# Editing a minibinder against a PPOX class F420-dependent oxidoreductase

The target was a PPOX class F420-dependent oxidoreductase from Chloroflexota.

Target sequence: MANTSAFAALEAHQYINLATFRKTGAAVPTPVWFALEGDCLYILTIHDSGKVKRIRNNPQVTMVPSDSRGSELAGTPTLSGNATIVPFDKQGPGHRALRAKYGWMYSAFGLIWQVRRLTPVIIEVRP

Starting binder: SSSLEKKAEKYAKENLEDVAQLMFDLSKGFGETDDEETKKKMRKVAFKELKDSMLKRFEESGEESEEIVKEVLKKIAKKFLNILYIYKALKN

This is the structural model for those sequences.
């Protein structure tokens, strides 16, 4: 069943470049995993990342399908959204959607950050 | 079937050390840990994925073969590289 959200064009892709913005307006693209649930797009990251700092200052973001290294797929549209930082919640829609999409890779990724004592947060992106 | 599952388990065991070593070598780029507990946990994840992936492919084809095993190993190796790239971008 196709996702009817504003972000539906992203659903078939494994990665996006999430662009967040410095105070100067300069875009900083970073490749991320993402999952769609309801009207929102969810990204798992760490609480002290550059993207979180930038989002706290400027919630505007853009998203472009990419490979895992951040090389953008030609001819794909740039989508925009408003990001908020929410606590990681194992019972929340972000965790659920990411686990469903990435399966064992999400588990392996979670194990690495658990061992590295990283503190997870979720980026929730709305249209 | 249980026959294909036993074969998937056999091939997963045969390839586990190489895959686990690859995971560990790649994970050194994540930090400076040489922790045996971390390696043990990664072996557990690697074994489960090897067995499940091989079983799925064996069941889809109705047979087991060296070509299917090689295909699974290549896909798993690529997935670990992708995890590394996403992890490296985590701080950015």

All structures and binding outcomes here were computed predictions, and none was measured experimentally.

## Step 1: D34Y

D34Y replaced a binder loop aspartate that had no steady contact with the target. The variant was predicted to bind better and became the working design. Y34 lay against I112 and V115 on a target helix, while binder G31 gained a backbone hydrogen bond and E32 a salt bridge, both to target R116. The ring probably helped by covering nonpolar surface that a short, charged side chain could not use.

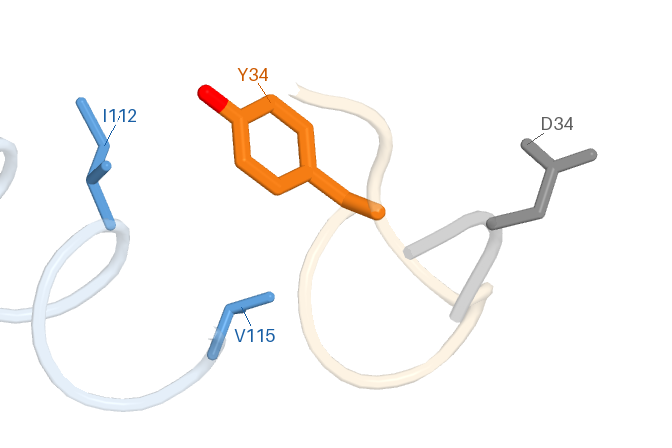
D34Y near target I112 and V115, with the old binder laid onto the new pose, the old side chain gray, the new one orange and target residues blue. The close-ups each come from a single predicted structure, whose polar contacts are dashed; the description keeps to bonds found in a majority of the models.

## Step 2: F80I

F80I changed a phenylalanine in binder helix 3 that only grazed target W104, A108 and I112. Predicted binding was worse, so F80 stayed. Isoleucine made no steady target contact, and binder M42, I76 and I83 lost touch with target L111, W104 and F109, respectively. The ring may have supported the packing around it.

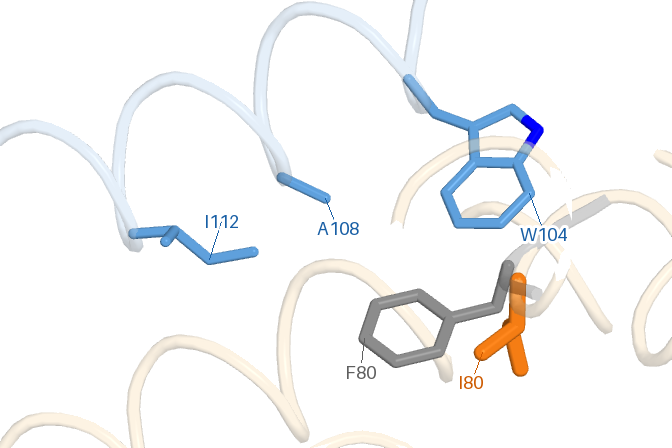
F80I beside target W104, A108 and I112.

## Step 3: Y87A

Y87A removed a ring in binder helix 3 that rested against target F109 and I112. The variant was predicted to bind about as well and was set aside. Alanine lost I112 but still met F109, and its backbone hydrogen-bonded to target R116, while binder G31 lost its bond there. Gains and losses may have balanced.

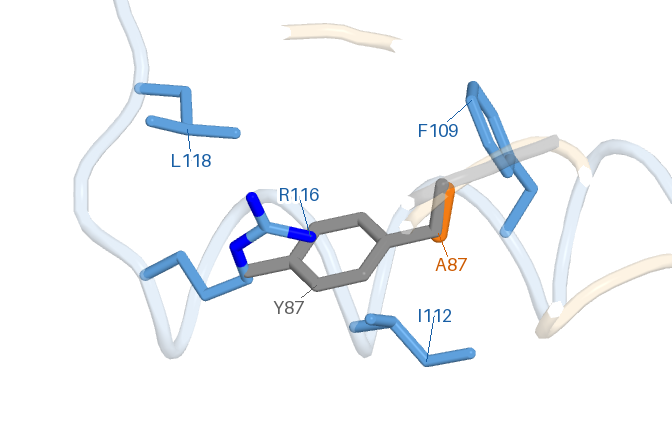
Y87A with target F109, I112, R116 and L118.

## Step 4: F80M

F80M put a flexible side chain in place of the binder ring that brushed target W104, A108 and I112. This design was predicted to bind worse and was dropped. Methionine found no steady target contact, and binder M42 and I76 again parted from target L111 and W104. Hydrophobicity alone seemed insufficient in this background.

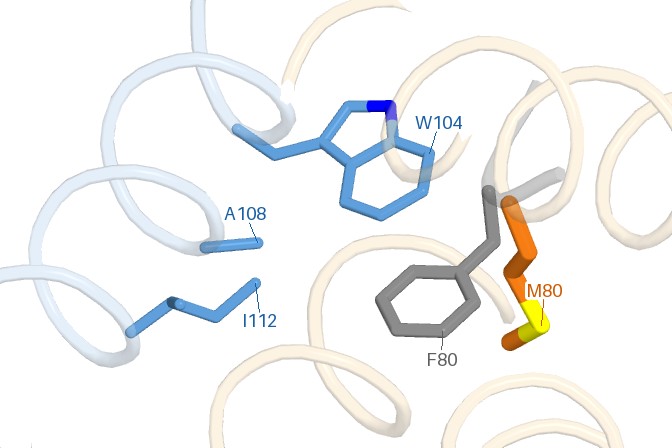
F80M near target W104, A108 and I112.

## Step 5: G31D+N82D

G31D+N82D introduced two aspartates. Binder loop residue G31 had a backbone hydrogen bond to target R116, and N82 in helix 3 touched and hydrogen-bonded to target Y15 and S68. Together the edits gave better predicted binding, and both entered the working design. Each aspartate kept its predecessor's contacts, which left the gain unexplained. Negative charge near R116 might have helped, but the pairing did not show which edit mattered.

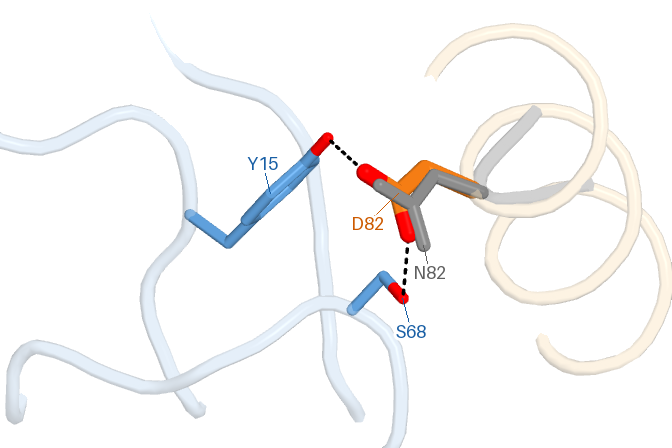
N82D beside target Y15 and S68.

## Step 6: K79G

K79G removed a lysine side chain in binder helix 3 that lay against target W104 and M105. The resulting design was predicted to bind better and was carried forward. Glycine only skimmed those residues, while binder Y87 gained packing against target R116. Although glycine usually costs helix stability, removing a long, charged chain may have let this nonpolar patch fit more comfortably.

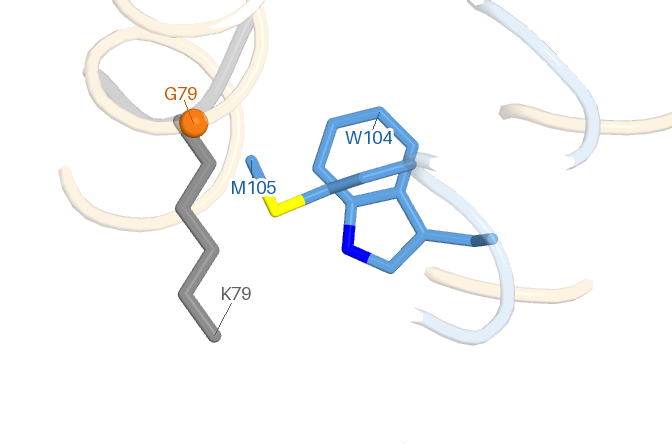
K79G next to target W104 and M105.

## Step 7: F80M

F80M was applied to the updated working design, where the binder's ring rested against target W104 and A108. Predicted binding was far worse, and F80 was retained. Methionine reached only W104, and binder L90 lost its packing against target T45. A rigid ring may have mattered more in this background, though the contacts hardly explained so large a drop.

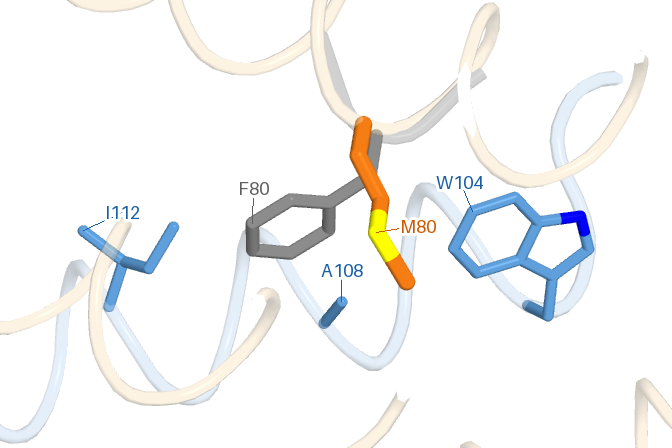
F80M with target W104, A108 and I112.

## Step 8: E49M

E49M replaced a glutamate in binder helix 2 that touched target W104. The variant was predicted to bind worse, leaving the working design unchanged. Methionine met both W104 and M105, and binder M23 and L26 also gained target contacts. However, binder E32 lost its salt bridge to target R116, and binder Y34 and T38 lost target I112 and V115, respectively. The binder apparently shifted, trading useful contacts around its loop for less useful ones.

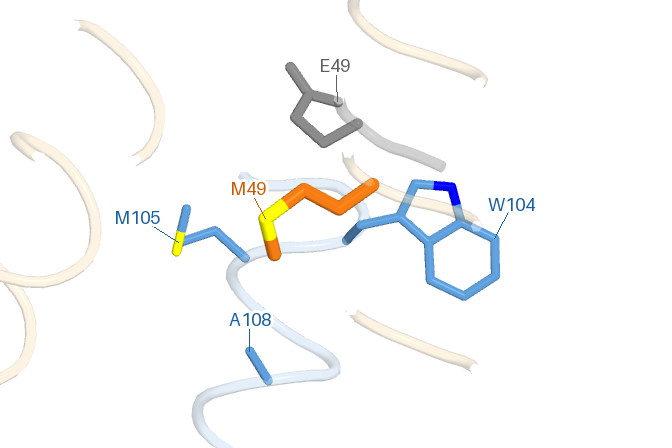
E49M near target W104, M105 and A108.

## Step 9: I83L

I83L moved the side-chain branch of a residue in binder helix 3 that nestled against target W33, M105 and F109. Predicted binding hardly changed, and I83 stayed. Leucine kept those partners and added target A108, while binder Y87 lost its hydrogen bond and packing with target R116. The patch seemed to accept either aliphatic shape.

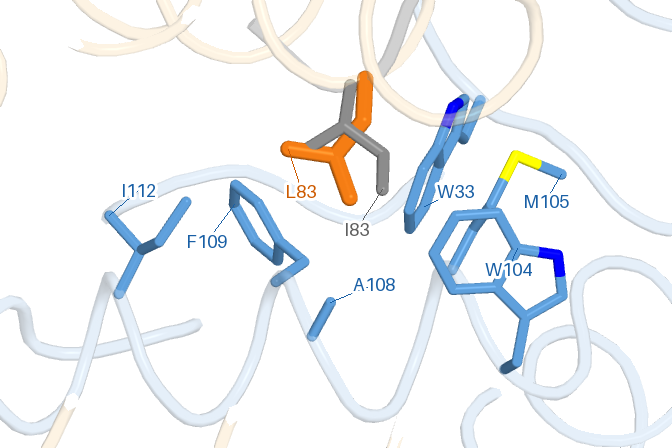
I83L among target W33, W104, M105, A108, F109 and I112.

## Step 10: E32I

E32I replaced the binder loop glutamate that lay along target R116 and formed a salt bridge with it. Predicted to bind better, this variant became the working design. Isoleucine stayed against R116 without the salt bridge, binder M42 gained target A108, and binder Y87 gained target L118. Exposed salt bridges often contribute little, so nonpolar contact with arginine's carbon chain, plus the added packing nearby, may have been worth more.

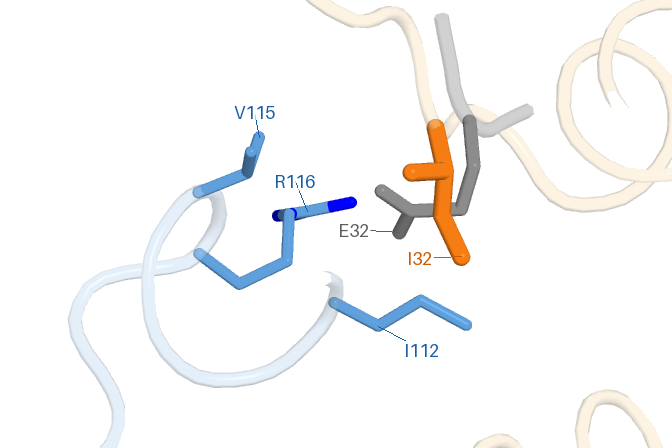
E32I beside target I112, V115 and R116.

## Step 11: F80G

F80G deleted the binder ring, which now contacted target W104, A108 and I112. The design was predicted to bind worse and was not kept. Glycine made only glancing contact with W104. Binder I83 also reached that tryptophan, but probably could not make up for the lost nonpolar bulk.

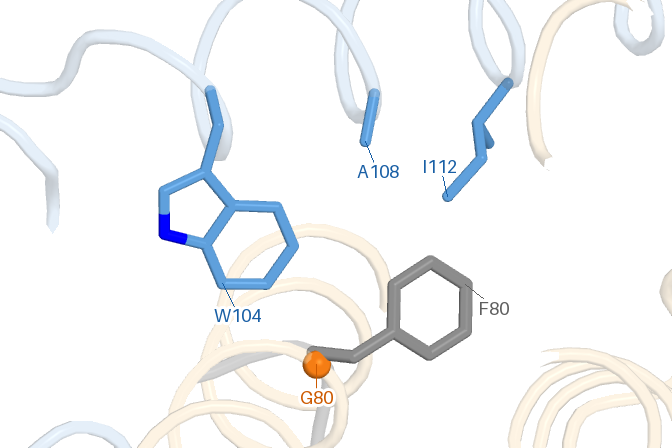
F80G near target W104, A108 and I112.

## Step 12: Y85Q

Y85Q changed a tyrosine in binder helix 3 that leaned on target loop residues S68 and R69. Predicted binding stayed level, and Y85 remained. Glutamine touched the same residues, suggesting that this polar site did not require an aromatic ring.

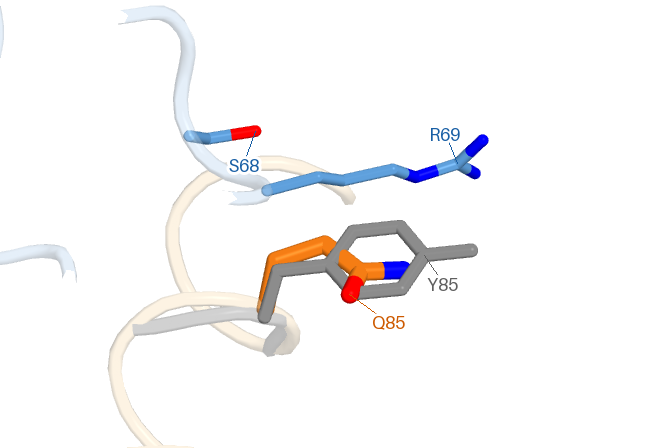
Y85Q with target S68 and R69.

## Step 13: Y34F+V45I

Y34F+V45I altered the binder loop tyrosine touching target I112 and V115, and a helix 2 valine touching target W104 and S107. The variant was predicted to bind about equally well, and neither edit was adopted. F34 kept the tyrosine's partners, I45 added target L111, and binder T38 also reached L111. The hydroxyl looked dispensable, although opposing effects of the two edits could not be excluded.

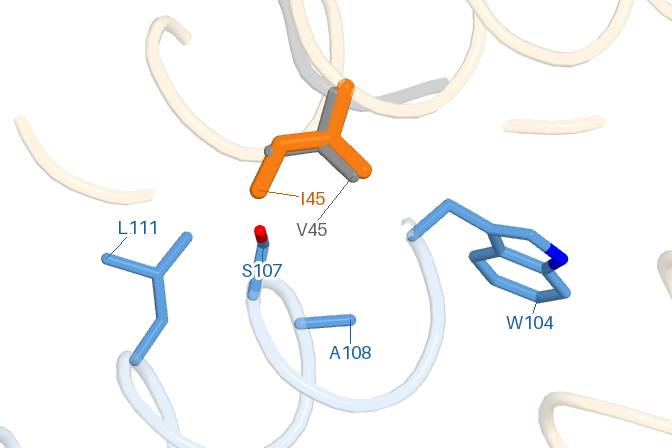
V45I beside target W104, S107, A108 and L111.

## Step 14: N92Q

N92Q lengthened the binder's C-terminal residue, which touched target T30 and hydrogen-bonded through its backbone to target K51. There was no clear change in predicted binding, so N92 stayed. Glutamine preserved these contacts and added a backbone bond to target G50. With the main chain doing the hydrogen bonding, side-chain length probably mattered little.

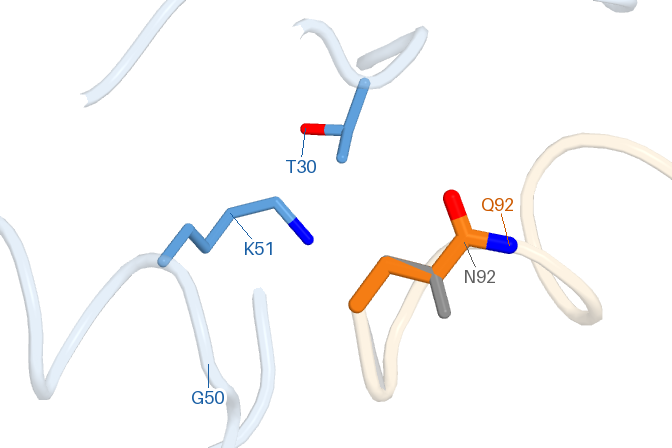
N92Q near target T30, G50 and K51.

## Step 15: D82N

D82N restored the binder's original asparagine where aspartate touched and hydrogen-bonded to target Y15 and S68. The variant was predicted to bind much the same, and the working design kept D82. Asparagine made the same contacts, though binder K91 lost target I46. Hydrogen bonding thus seemed more relevant than charge here. This hinted that G31D had supplied the gain in step 5, although the background had since changed.

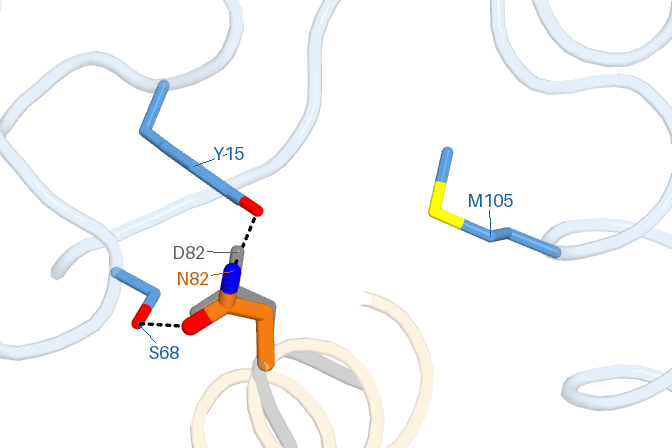
D82N with target Y15, S68 and M105.

## Step 16: F80M

F80M was tried with I32 now in the binder and the F80 ring against target W104, A108 and I112. Predicted binding was about the same, and the edit was not adopted. Methionine touched only W104, but binder I32 moved from target R116 to I112, and binder I83 gained W104. These contacts may have compensated for the ring, making the cost of methionine depend on its surroundings.

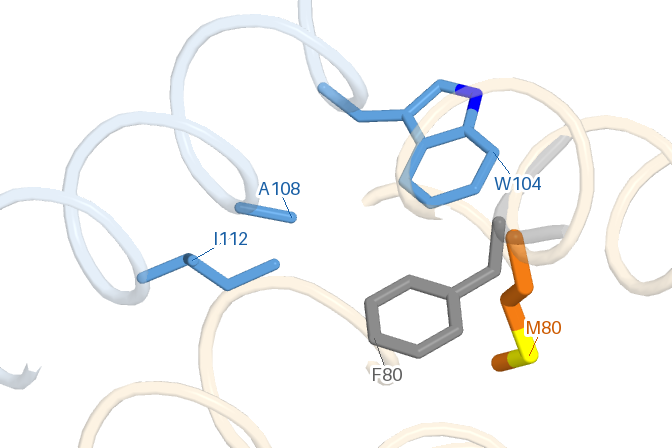
F80M beside target W104, A108 and I112.

## Step 17: Y34W

Y34W enlarged the binder loop ring that covered target I112 and V115. The design was predicted to bind no better or worse, so Y34 stayed. Tryptophan extended its reach to target L111, while binder F80 lost target W104 and I112. The extra coverage may have been offset by that loss.

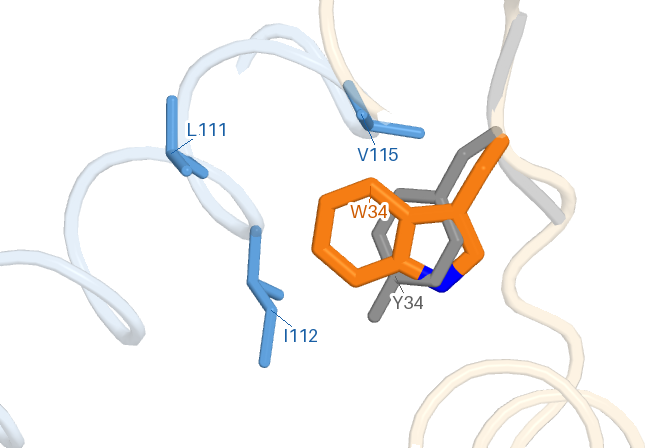
Y34W near target L111, I112 and V115.

## The best design

The best design was the one reached in step 10, carrying G31D+E32I+D34Y+K79G+N82D. It was predicted to bind far better than the start, with a confidently modelled interface.

Final sequence: SSSLEKKAEKYAKENLEDVAQLMFDLSKGFDITYDEETKKKMRKVAFKELKDSMLKRFEESGEESEEIVKEVLKKIAKGFLDILYIYKALKN

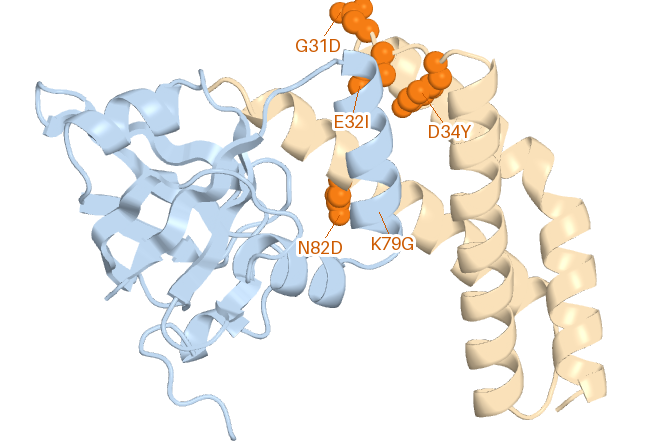
The whole final complex, with the target pale blue, the binder pale orange and side chains that differ from the start as orange spheres.

## What the predictions favored

The predictions favored nonpolar coverage of the target's helical surface from W104 to R116. In the binder, that meant an aromatic ring at 34, isoleucine over glutamate at 32, phenylalanine at 80, and isoleucine or leucine at 83. Glycine was preferred to lysine at 79. Binder T38, K41, M42 and V45 lined the same surface, and the backbone of D31 bonded to target R116.

Further along binder helix 3, either aspartate or asparagine at 82 supplied hydrogen bonds to target Y15 and S68, while positions 85 and 87 each tolerated losing their ring. Binder I86 and L90 set aliphatic side chains against the target's strands, though neither was varied. The binder's C-terminal backbone held target G50 and K51.

The predictions argued against methionine at binder position 49 and against giving up the ring at 80, where isoleucine and glycine were worse and methionine was at best neutral. Added hydrophobic bulk was not favored when it displaced packing already in place.